# Nanobody mutations against a Mortierella Cyanovirin-N domain-containing protein

Target, the Cyanovirin-N domain-containing protein from Mortierella: MSGNFSQTSNRITLVDGHILSAHCRKANGEWNESKIDLNDFIGNEDGSFEWNGVNFSQTARDTSLLLGDEAKIVADLQSRDQHLKKSTLNLDERITNVDGRLVFGEF

Starting nanobody, numbered sequentially along its chain: EVQLQASGGGLVQAGGSLRLSCAASRSLSDFPLMGWYRQAPGKQRELVASIWSKGYYNYPDSVKGRFAISRDNAENTVYLQMNSLKPEDTAVYYCNTRDPWNQHFWGQGTQVTVSS

The two are predicted to dock like this:
Amino acid sequence: MSGNFSQTSNRITLVDGHILSAHCRKANGEWNESKIDLNDFIGNEDGSFEWNGVNFSQTARDTSLLLGDEAKIVADLQSRDQHLKKSTLNLDERITNVDGRLVFGEF
Amino acid sequence: EVQLQASGGGLVQAGGSLRLSCAASRSLSDFPLMGWYRQAPGKQRELVASIWSKGYYNYPDSVKGRFAISRDNAENTVYLQMNSLKPEDTAVYYCNTRDPWNQHFWGQGTQVTVSS
Repeated sequence: MSGNFSQTSNRITLVDGHILSAHCRKANGEWNESKIDLNDFIGNEDGSFEWNGVNFSQTARDTSLLLGDEAKIVADLQSRDQHLKKSTLNLDERITNVDGRLVFGEF
Repeated sequence: EVQLQASGGGLVQAGGSLRLSCAASRSLSDFPLMGWYRQAPGKQRELVASIWSKGYYNYPDSVKGRFAISRDNAENTVYLQMNSLKPEDTAVYYCNTRDPWNQHFWGQGTQVTVSS
């Protein structure tokens, strides 16, 4: 299934405010440590997270994980008028555990 | 600081195909993300395809399986292959790029008209 990596992963962390790290369960039941750089495909569009962008962390403050039923990131993002706007993005929308590896998108 | 020239639009029957081209005035390596958007009369501009320099791509469900984005770094050109066209695909199509700071740069549009 696309997305929902957090349902089959543990030890989910955010390194340097933009690198997602998790221990992802493989199809054989073993666990693999996997990392993906969210700057590669997430941007800041006028103070809001967007999946169709790049390098969100360059204009973010206080980026952190919000872990519950789904894995989310939250940050204060600088808008074009230079104000900070709090924004949240559900990483389970587009991040998938594919046999122990974090993968962006289902094409 | 970059000029984008979209071309290849035209009139086509439903079920037909068109290939759009977007030529950039600078190396594609300077732009980590390029995409195609469209705007139909009375509608908001919407994304139809994205291609990242890091090898990712994305399509909304409305065009998935019918449209394909690709890039040719030697020609500084991004393409949109549009197959199985429907009247609902009628719009002005725009190419777009993002610099490393996620800033938008837009090209001139090209009209695509799909008759039933």

All structures and binding outcomes here are computed rather than measured.

## The CDR2 and CDR3 loops

With the starting nanobody as the parent sequence, what does W52→R in CDR2 do?

Result: It brings a large predicted loss. Binder W52 packs against target F41, N52 and F104 and hydrogen-bonds to the backbone of target D40 and G53. The mutant cannot be placed reliably on the target, probably because flexible, charged arginine is a poor substitute for a broad ring among phenylalanines.

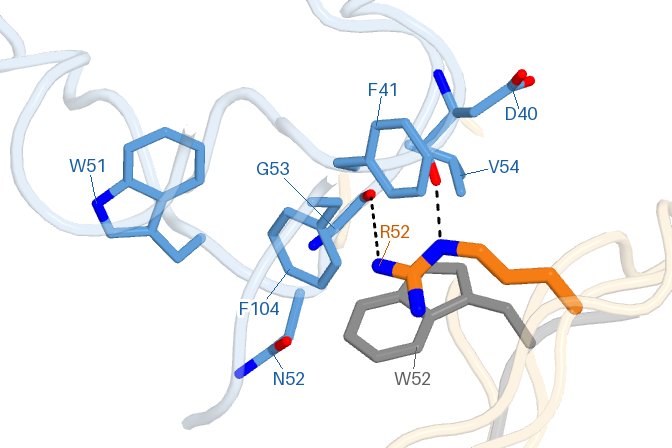
W52→R near target D40, F41 and F104, with the old side chain in gray, the new one in orange and target residues in blue. In every panel, a dashed line is a polar contact in that particular model; some don't hold up in repeat predictions, and the text doesn't count them.

How does Y56→W/N102→R, in CDR2 and CDR3, fare?

Result: Computed binding goes down sharply. Binder Y56 rests on target F41, F104 and F107, while binder N102 hydrogen-bonds to target E50 and the backbone of N44 and V54. Both replacements are bulkier and may not fit, but without a dependable model of the complex, neither can be singled out.

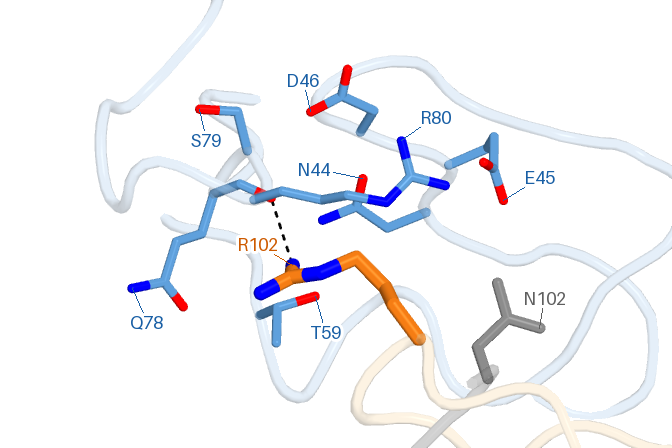
N102→R with target N44, E45 and D46.

What follows from N58→H/H104→R, in the same loops?

Result: The mutant is more likely to bind, by the model. Binder N58 only grazes target R94, whereas histidine packs against it and forms a hydrogen bond. Binder position 104 trades a hydrogen bond to target E45 for a salt bridge to E50. Binder Y57 and Y59 also gain backbone hydrogen bonds to target E106, although Y56 leaves target F107. Either mutation could be responsible, and both enter the parent sequence.

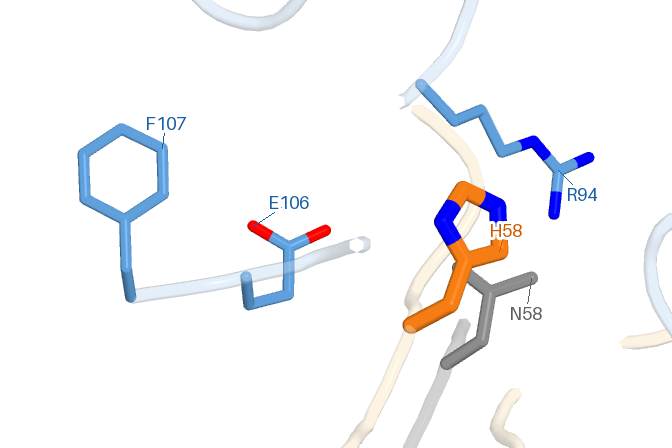
N58→H with target R94, E106 and F107.

What is the effect of Y59→F/P100→S, again in CDR2 and CDR3?

Result: Computed binding is about unchanged, and the parent sequence stays. Binder position 59 stops packing on target E106 but keeps its hydrogen bond there, and position 100 keeps its bond to target N55. Both bonds use the binder's backbone, which may explain why these side chains can be exchanged.

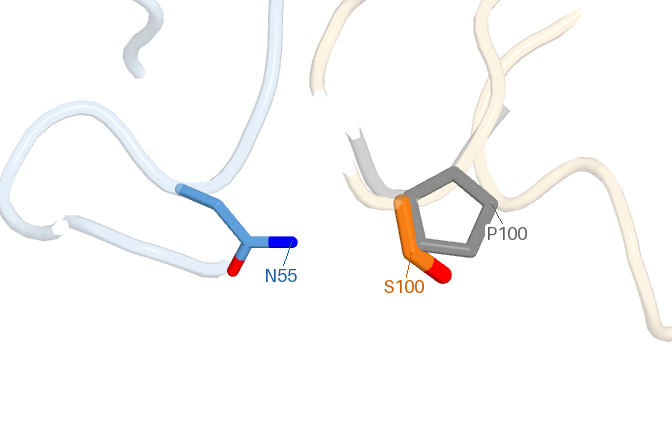
P100→S with target N55.

## Around target N52 and R94

How does the model judge S50→K in CDR2?

Result: It is computed to be strongly unfavorable. Binder S50 hydrogen-bonds to target N52, which binder L33, Y37 and L47 also surround. No trustworthy pose emerges for the mutant, suggesting that this enclosed spot has no room for a long, charged lysine.

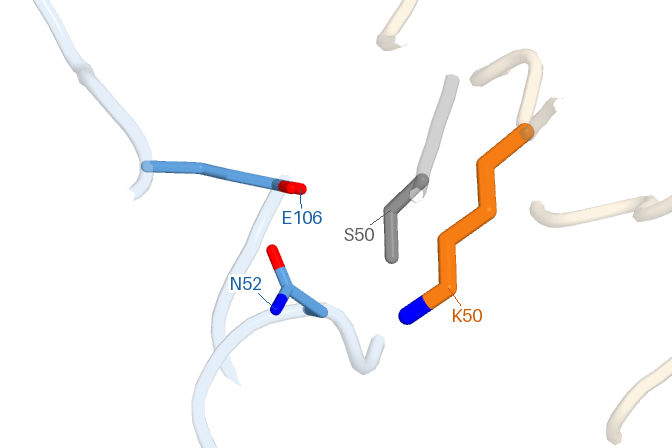
S50→K with target N52 and E106.

What happens with the CDR2 pair W52→N/H58→N?

Result: The predicted loss is large. Asparagine at binder position 52 merely brushes target D40, giving up the tryptophan's packing and hydrogen bonds. Binder N58 leaves target R94 for N52, F104 and E106, while binder Y37 and S50 lose their bonds to target N52. The interface appears to rearrange, though the pair hides each mutation's share.

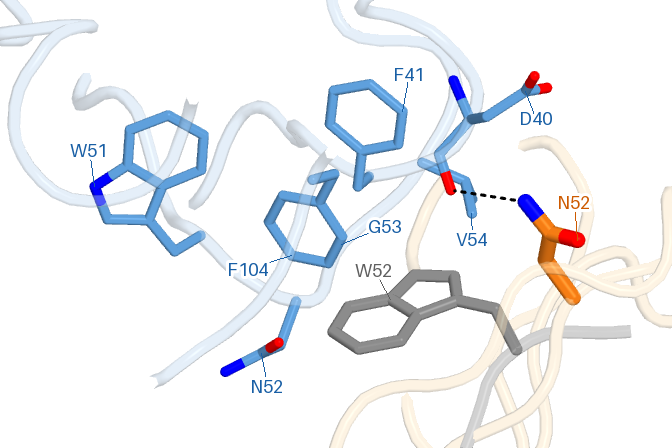
W52→N with target D40, F41 and F104.

And what of H58→W alone?

Result: This is a predicted gain. Tryptophan keeps the packing on target R94 without the histidine's hydrogen bond, and binder Y59 loses its backbone bond to target E106. A broad aromatic face can lie well against arginine's flat, charged group, which may outweigh those bonds. W58 joins R104 in the parent sequence.

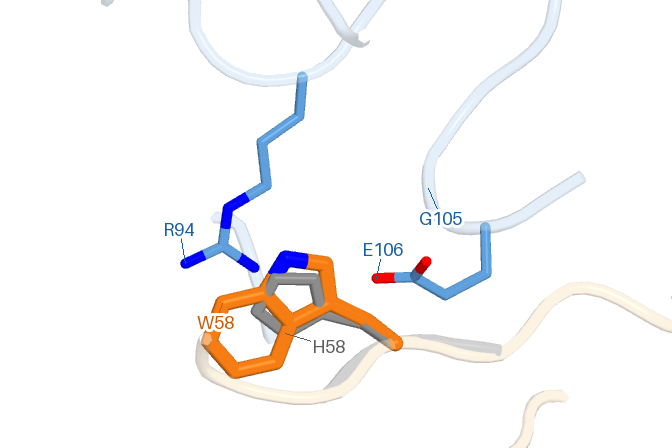
H58→W with target R94, G105 and E106.

## The CDR1 and CDR3 side

Where does D99→M/N102→S in CDR3 take the design?

Result: Computed binding falls steeply. In the parent sequence, binder D99 lightly touches target V54, while binder N102 packs on V54 and hydrogen-bonds to its backbone. Neither replacement holds a lasting contact. Binder R98 and P100 also lose hydrogen bonds to target N52 and N55, so the pair may unsettle the whole loop.

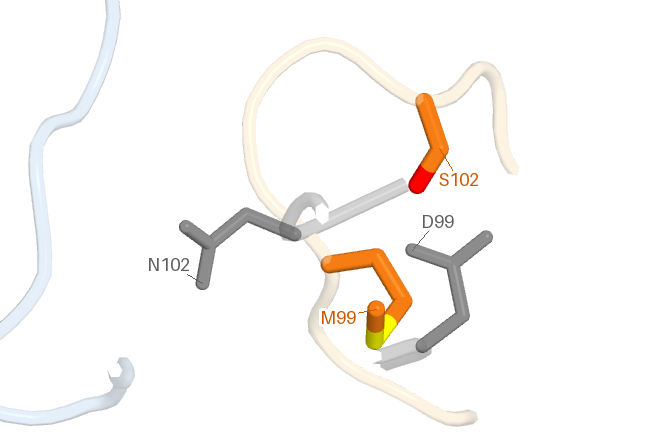
D99→M/N102→S, with the old binder laid onto the new pose and no target residue near enough to draw.

What comes of L33→P/Y59→W, in CDR1 and CDR2?

Result: The mutant is much less likely to bind, by the model. Binder L33 covers target N52 and G53, but proline reaches only G53. Binder W59 still packs on target E106, yet framework K64 no longer does, and binder R98 loses its salt bridge to target E50. Proline may distort CDR1, but the tryptophan could also contribute.

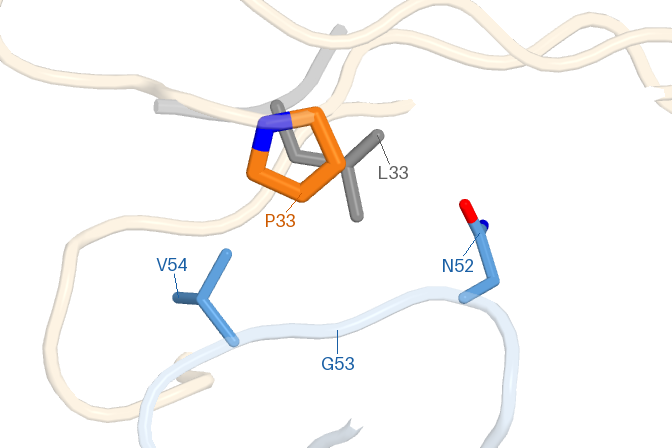
L33→P with target N52, G53 and V54.

How does L33→F/R104→Y, in CDR1 and CDR3, compare with the parent sequence?

Result: The pair is computed to be highly unfavorable. Binder F33 keeps target N52 but loses G53, and uncharged Y104 cannot replace the arginine's salt bridge to target E50. Binder R98 also loses E50, while binder Y37 and W52 lose hydrogen bonds to target N52 and D40. Crowding and lost charge pairing are both plausible causes.

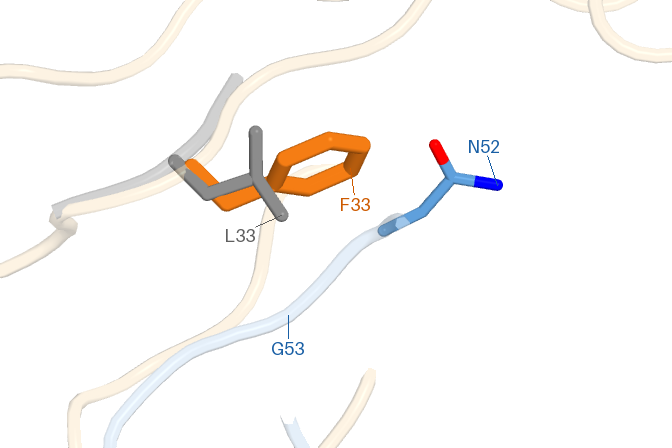
L33→F with target N52 and G53.

## CDR2 and its neighbors

What does W52→N do on its own?

Result: Computed binding drops a long way. The binder's asparagine keeps a hydrogen bond to the backbone of target D40, but loses the bond to G53 and the packing on F41 and F104. Binder L33 picks up target V54, apparently to little benefit. A small polar group seems unable to stand in for the ring.

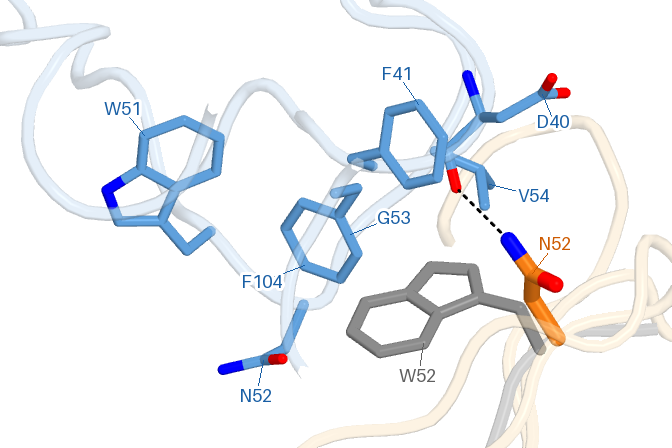
W52→N with target D40, F41, G53 and F104.

What is the outcome of W52→D/K54→L in CDR2?

Result: Another large predicted loss, with no credible pose. The mutant removes both the tryptophan and the salt bridge from binder K54 to target D40, and may put a negative charge near that aspartate. Because replacing W52 is already costly by itself, the pair says little about K54.

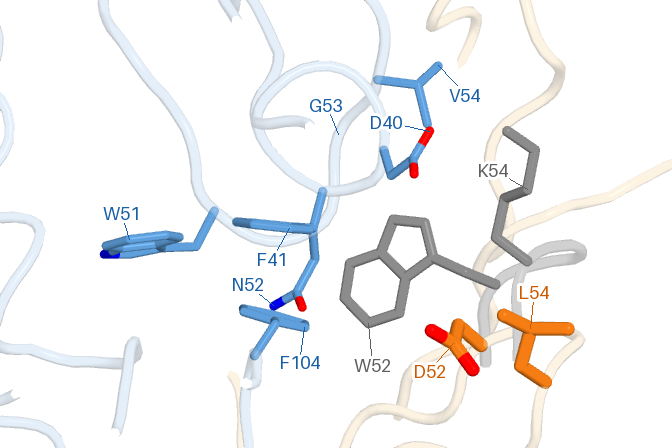
W52→D/K54→L with target D40, F41 and F104.

How does Y59→D/N102→G, in CDR2 and CDR3, turn out?

Result: By the model, binding becomes far less likely. Glycine has no side chain to continue binder N102's hold on target V54. Aspartate at binder position 59 scarcely reaches target E106, and binder Y57 and K64 lose contacts with that glutamate too. Repulsion between the acids may add to the loss of the asparagine.

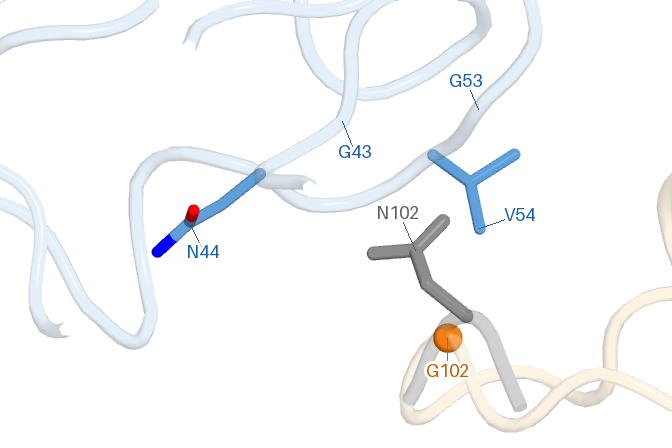
N102→G with target G43, N44, G53 and V54.

What does the model make of W58→R in CDR2?

Result: It is computed to be very unfavorable. The new arginine still packs on target R94, but brings positive charges together, a likely reason for the outcome. Binder Y59 also stops packing on target E106, and a hydrogen bond gained between binder N102 and target E50 does not compensate.

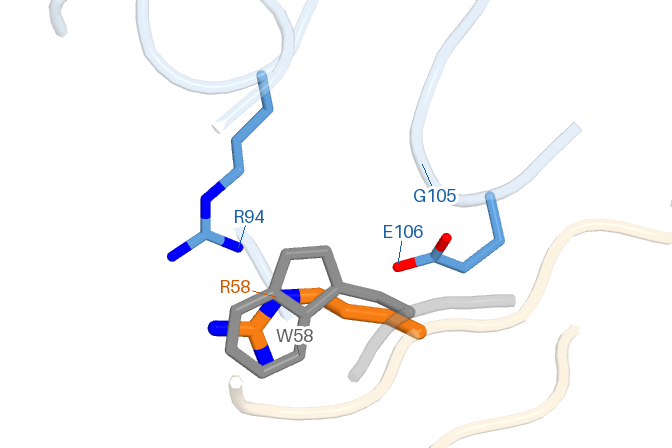
W58→R with target R94, G105 and E106.

## The rim of the interface

What does P32→W in CDR1 change?

Result: Computed binding goes down greatly. Proline and tryptophan at this binder position both pack on target V54, so the contacts do not explain the result. Proline's rigidity may help to shape the loop.

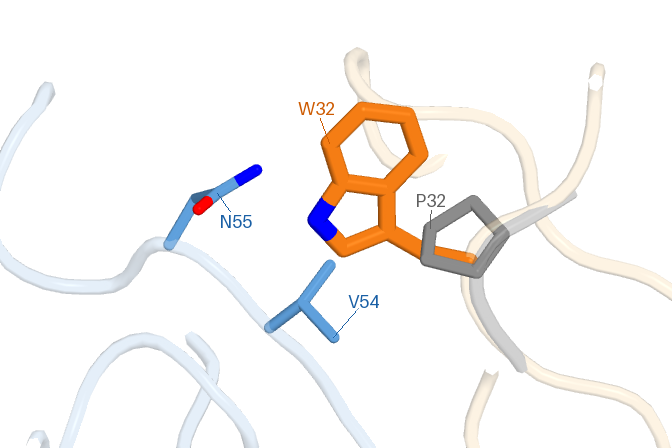
P32→W with target V54 and N55.

How does Y57→T in CDR2 fare?

Result: It gives a predicted loss, though a milder one than the last. Binder Y57 packs on target E106, and their backbones share a hydrogen bond. Threonine only skims target G105 and E106. The ring may hold the backbones in position, so even a backbone bond can depend on a side chain.

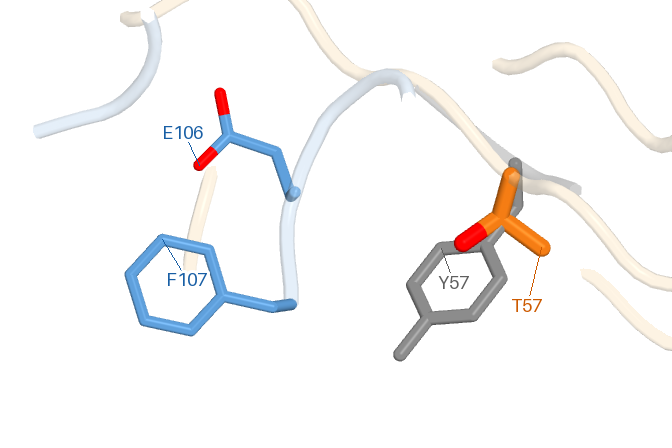
Y57→T with target E106 and F107.

What happens with Y59→N/D99→E, in CDR2 and CDR3?

Result: The mutant is far less likely to bind, by the model. Binder N59 retains little of the tyrosine's contact with target E106, and binder E99 has no stable partner on the target. Binder P100 and N102 lose hydrogen bonds to target N55 and V54. D99 may help to shape CDR3, although it is never changed alone.

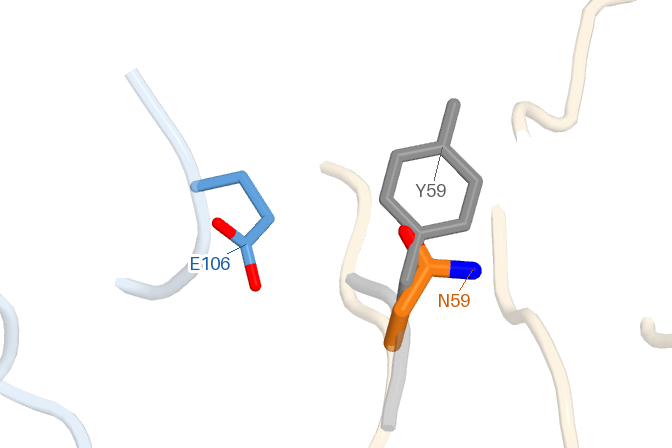
Y59→N with target E106.

What is predicted for W58→D/R98→N, in the same loops?

Result: A steep fall in computed binding. Binder D58 forms a salt bridge with target R94 but sits near the like-charged target E106. Binder R98 pairs with target E45 and E50 and hydrogen-bonds to the backbone of N52. Asparagine loses all of this, although binder R104 takes over the backbone bond. The new salt bridge does not rescue the pair.

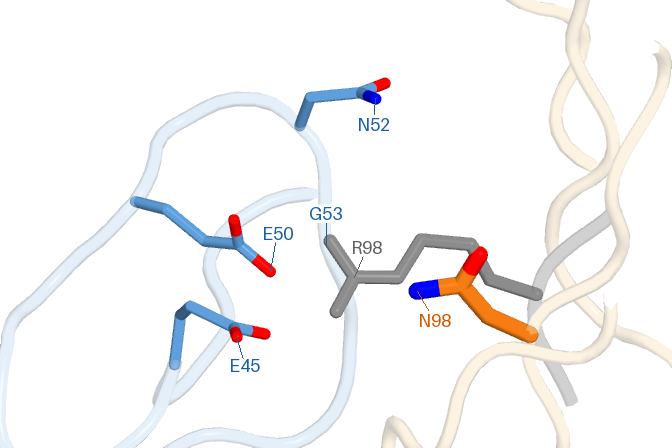
R98→N with target E45, E50, N52 and G53.

How does the CDR2 pair W52→M/W58→Y compare?

Result: The predicted loss is large. Binder M52 packs on target F41 and F104 but makes neither of the tryptophan's hydrogen bonds. Binder Y58 keeps target R94 and adds F104 and G105. Hydrophobic contact alone may be insufficient at position 52, though the tyrosine's part is not isolated.

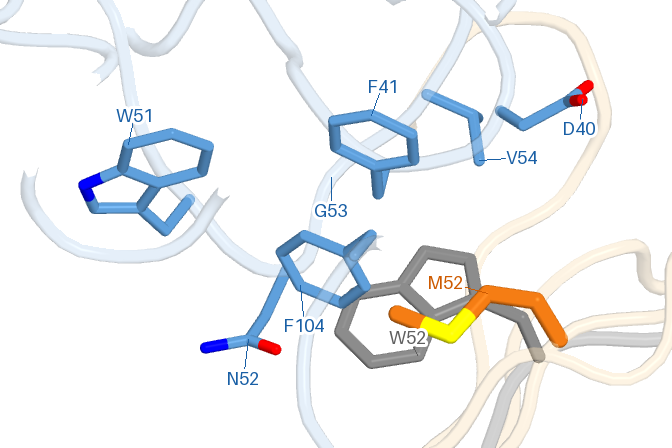
W52→M with target D40, F41, G53 and F104.

## The whole interface

The best design carries N58→W/H104→R relative to the start. It is more likely to bind, by the model, and its interface is predicted with confidence.

Final nanobody: EVQLQASGGGLVQAGGSLRLSCAASRSLSDFPLMGWYRQAPGKQRELVASIWSKGYYWYPDSVKGRFAISRDNAENTVYLQMNSLKPEDTAVYYCNTRDPWNQRFWGQGTQVTVSS

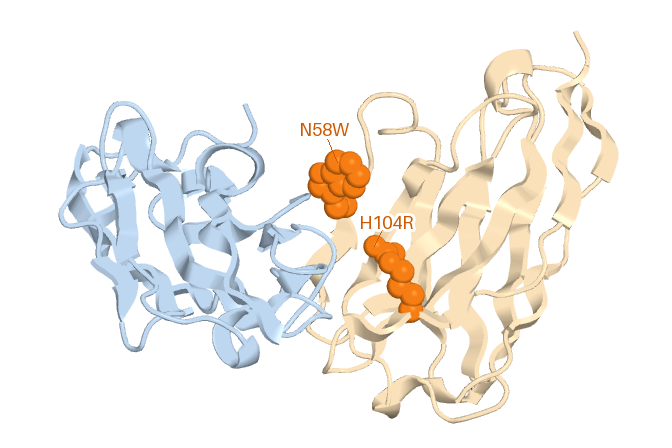
The final complex, with the target in pale blue, the binder in pale orange and the side chains that differ from the start as orange spheres.

The predictions favor tryptophan at binder position 52, where it both covers target F41 and F104 and hydrogen-bonds to the target backbone. Binder Y56 shares that hydrophobic patch, and K54 pairs with target D40. Around target N52, they favor a small polar residue at binder position 50, alongside L33, Y37 and L47.

Target R94 is best met by a broad, neutral ring at binder position 58, and target E106 by tyrosine at 57, supported by a ring at 59 and by K64. The favored CDR3 offers arginines at 98 and 104 to the acidic patch of target E45 and E50, and keeps N102 against target V54, though these positions are changed only in pairs.

The predictions argue against replacing binder W52, putting lysine at 50, placing a positive charge at 58, shrinking Y57 or swapping P32 for a bulky ring. Changes at binder positions 33, 99 and 102 also call for caution, since every mutant that includes one shows a large predicted loss.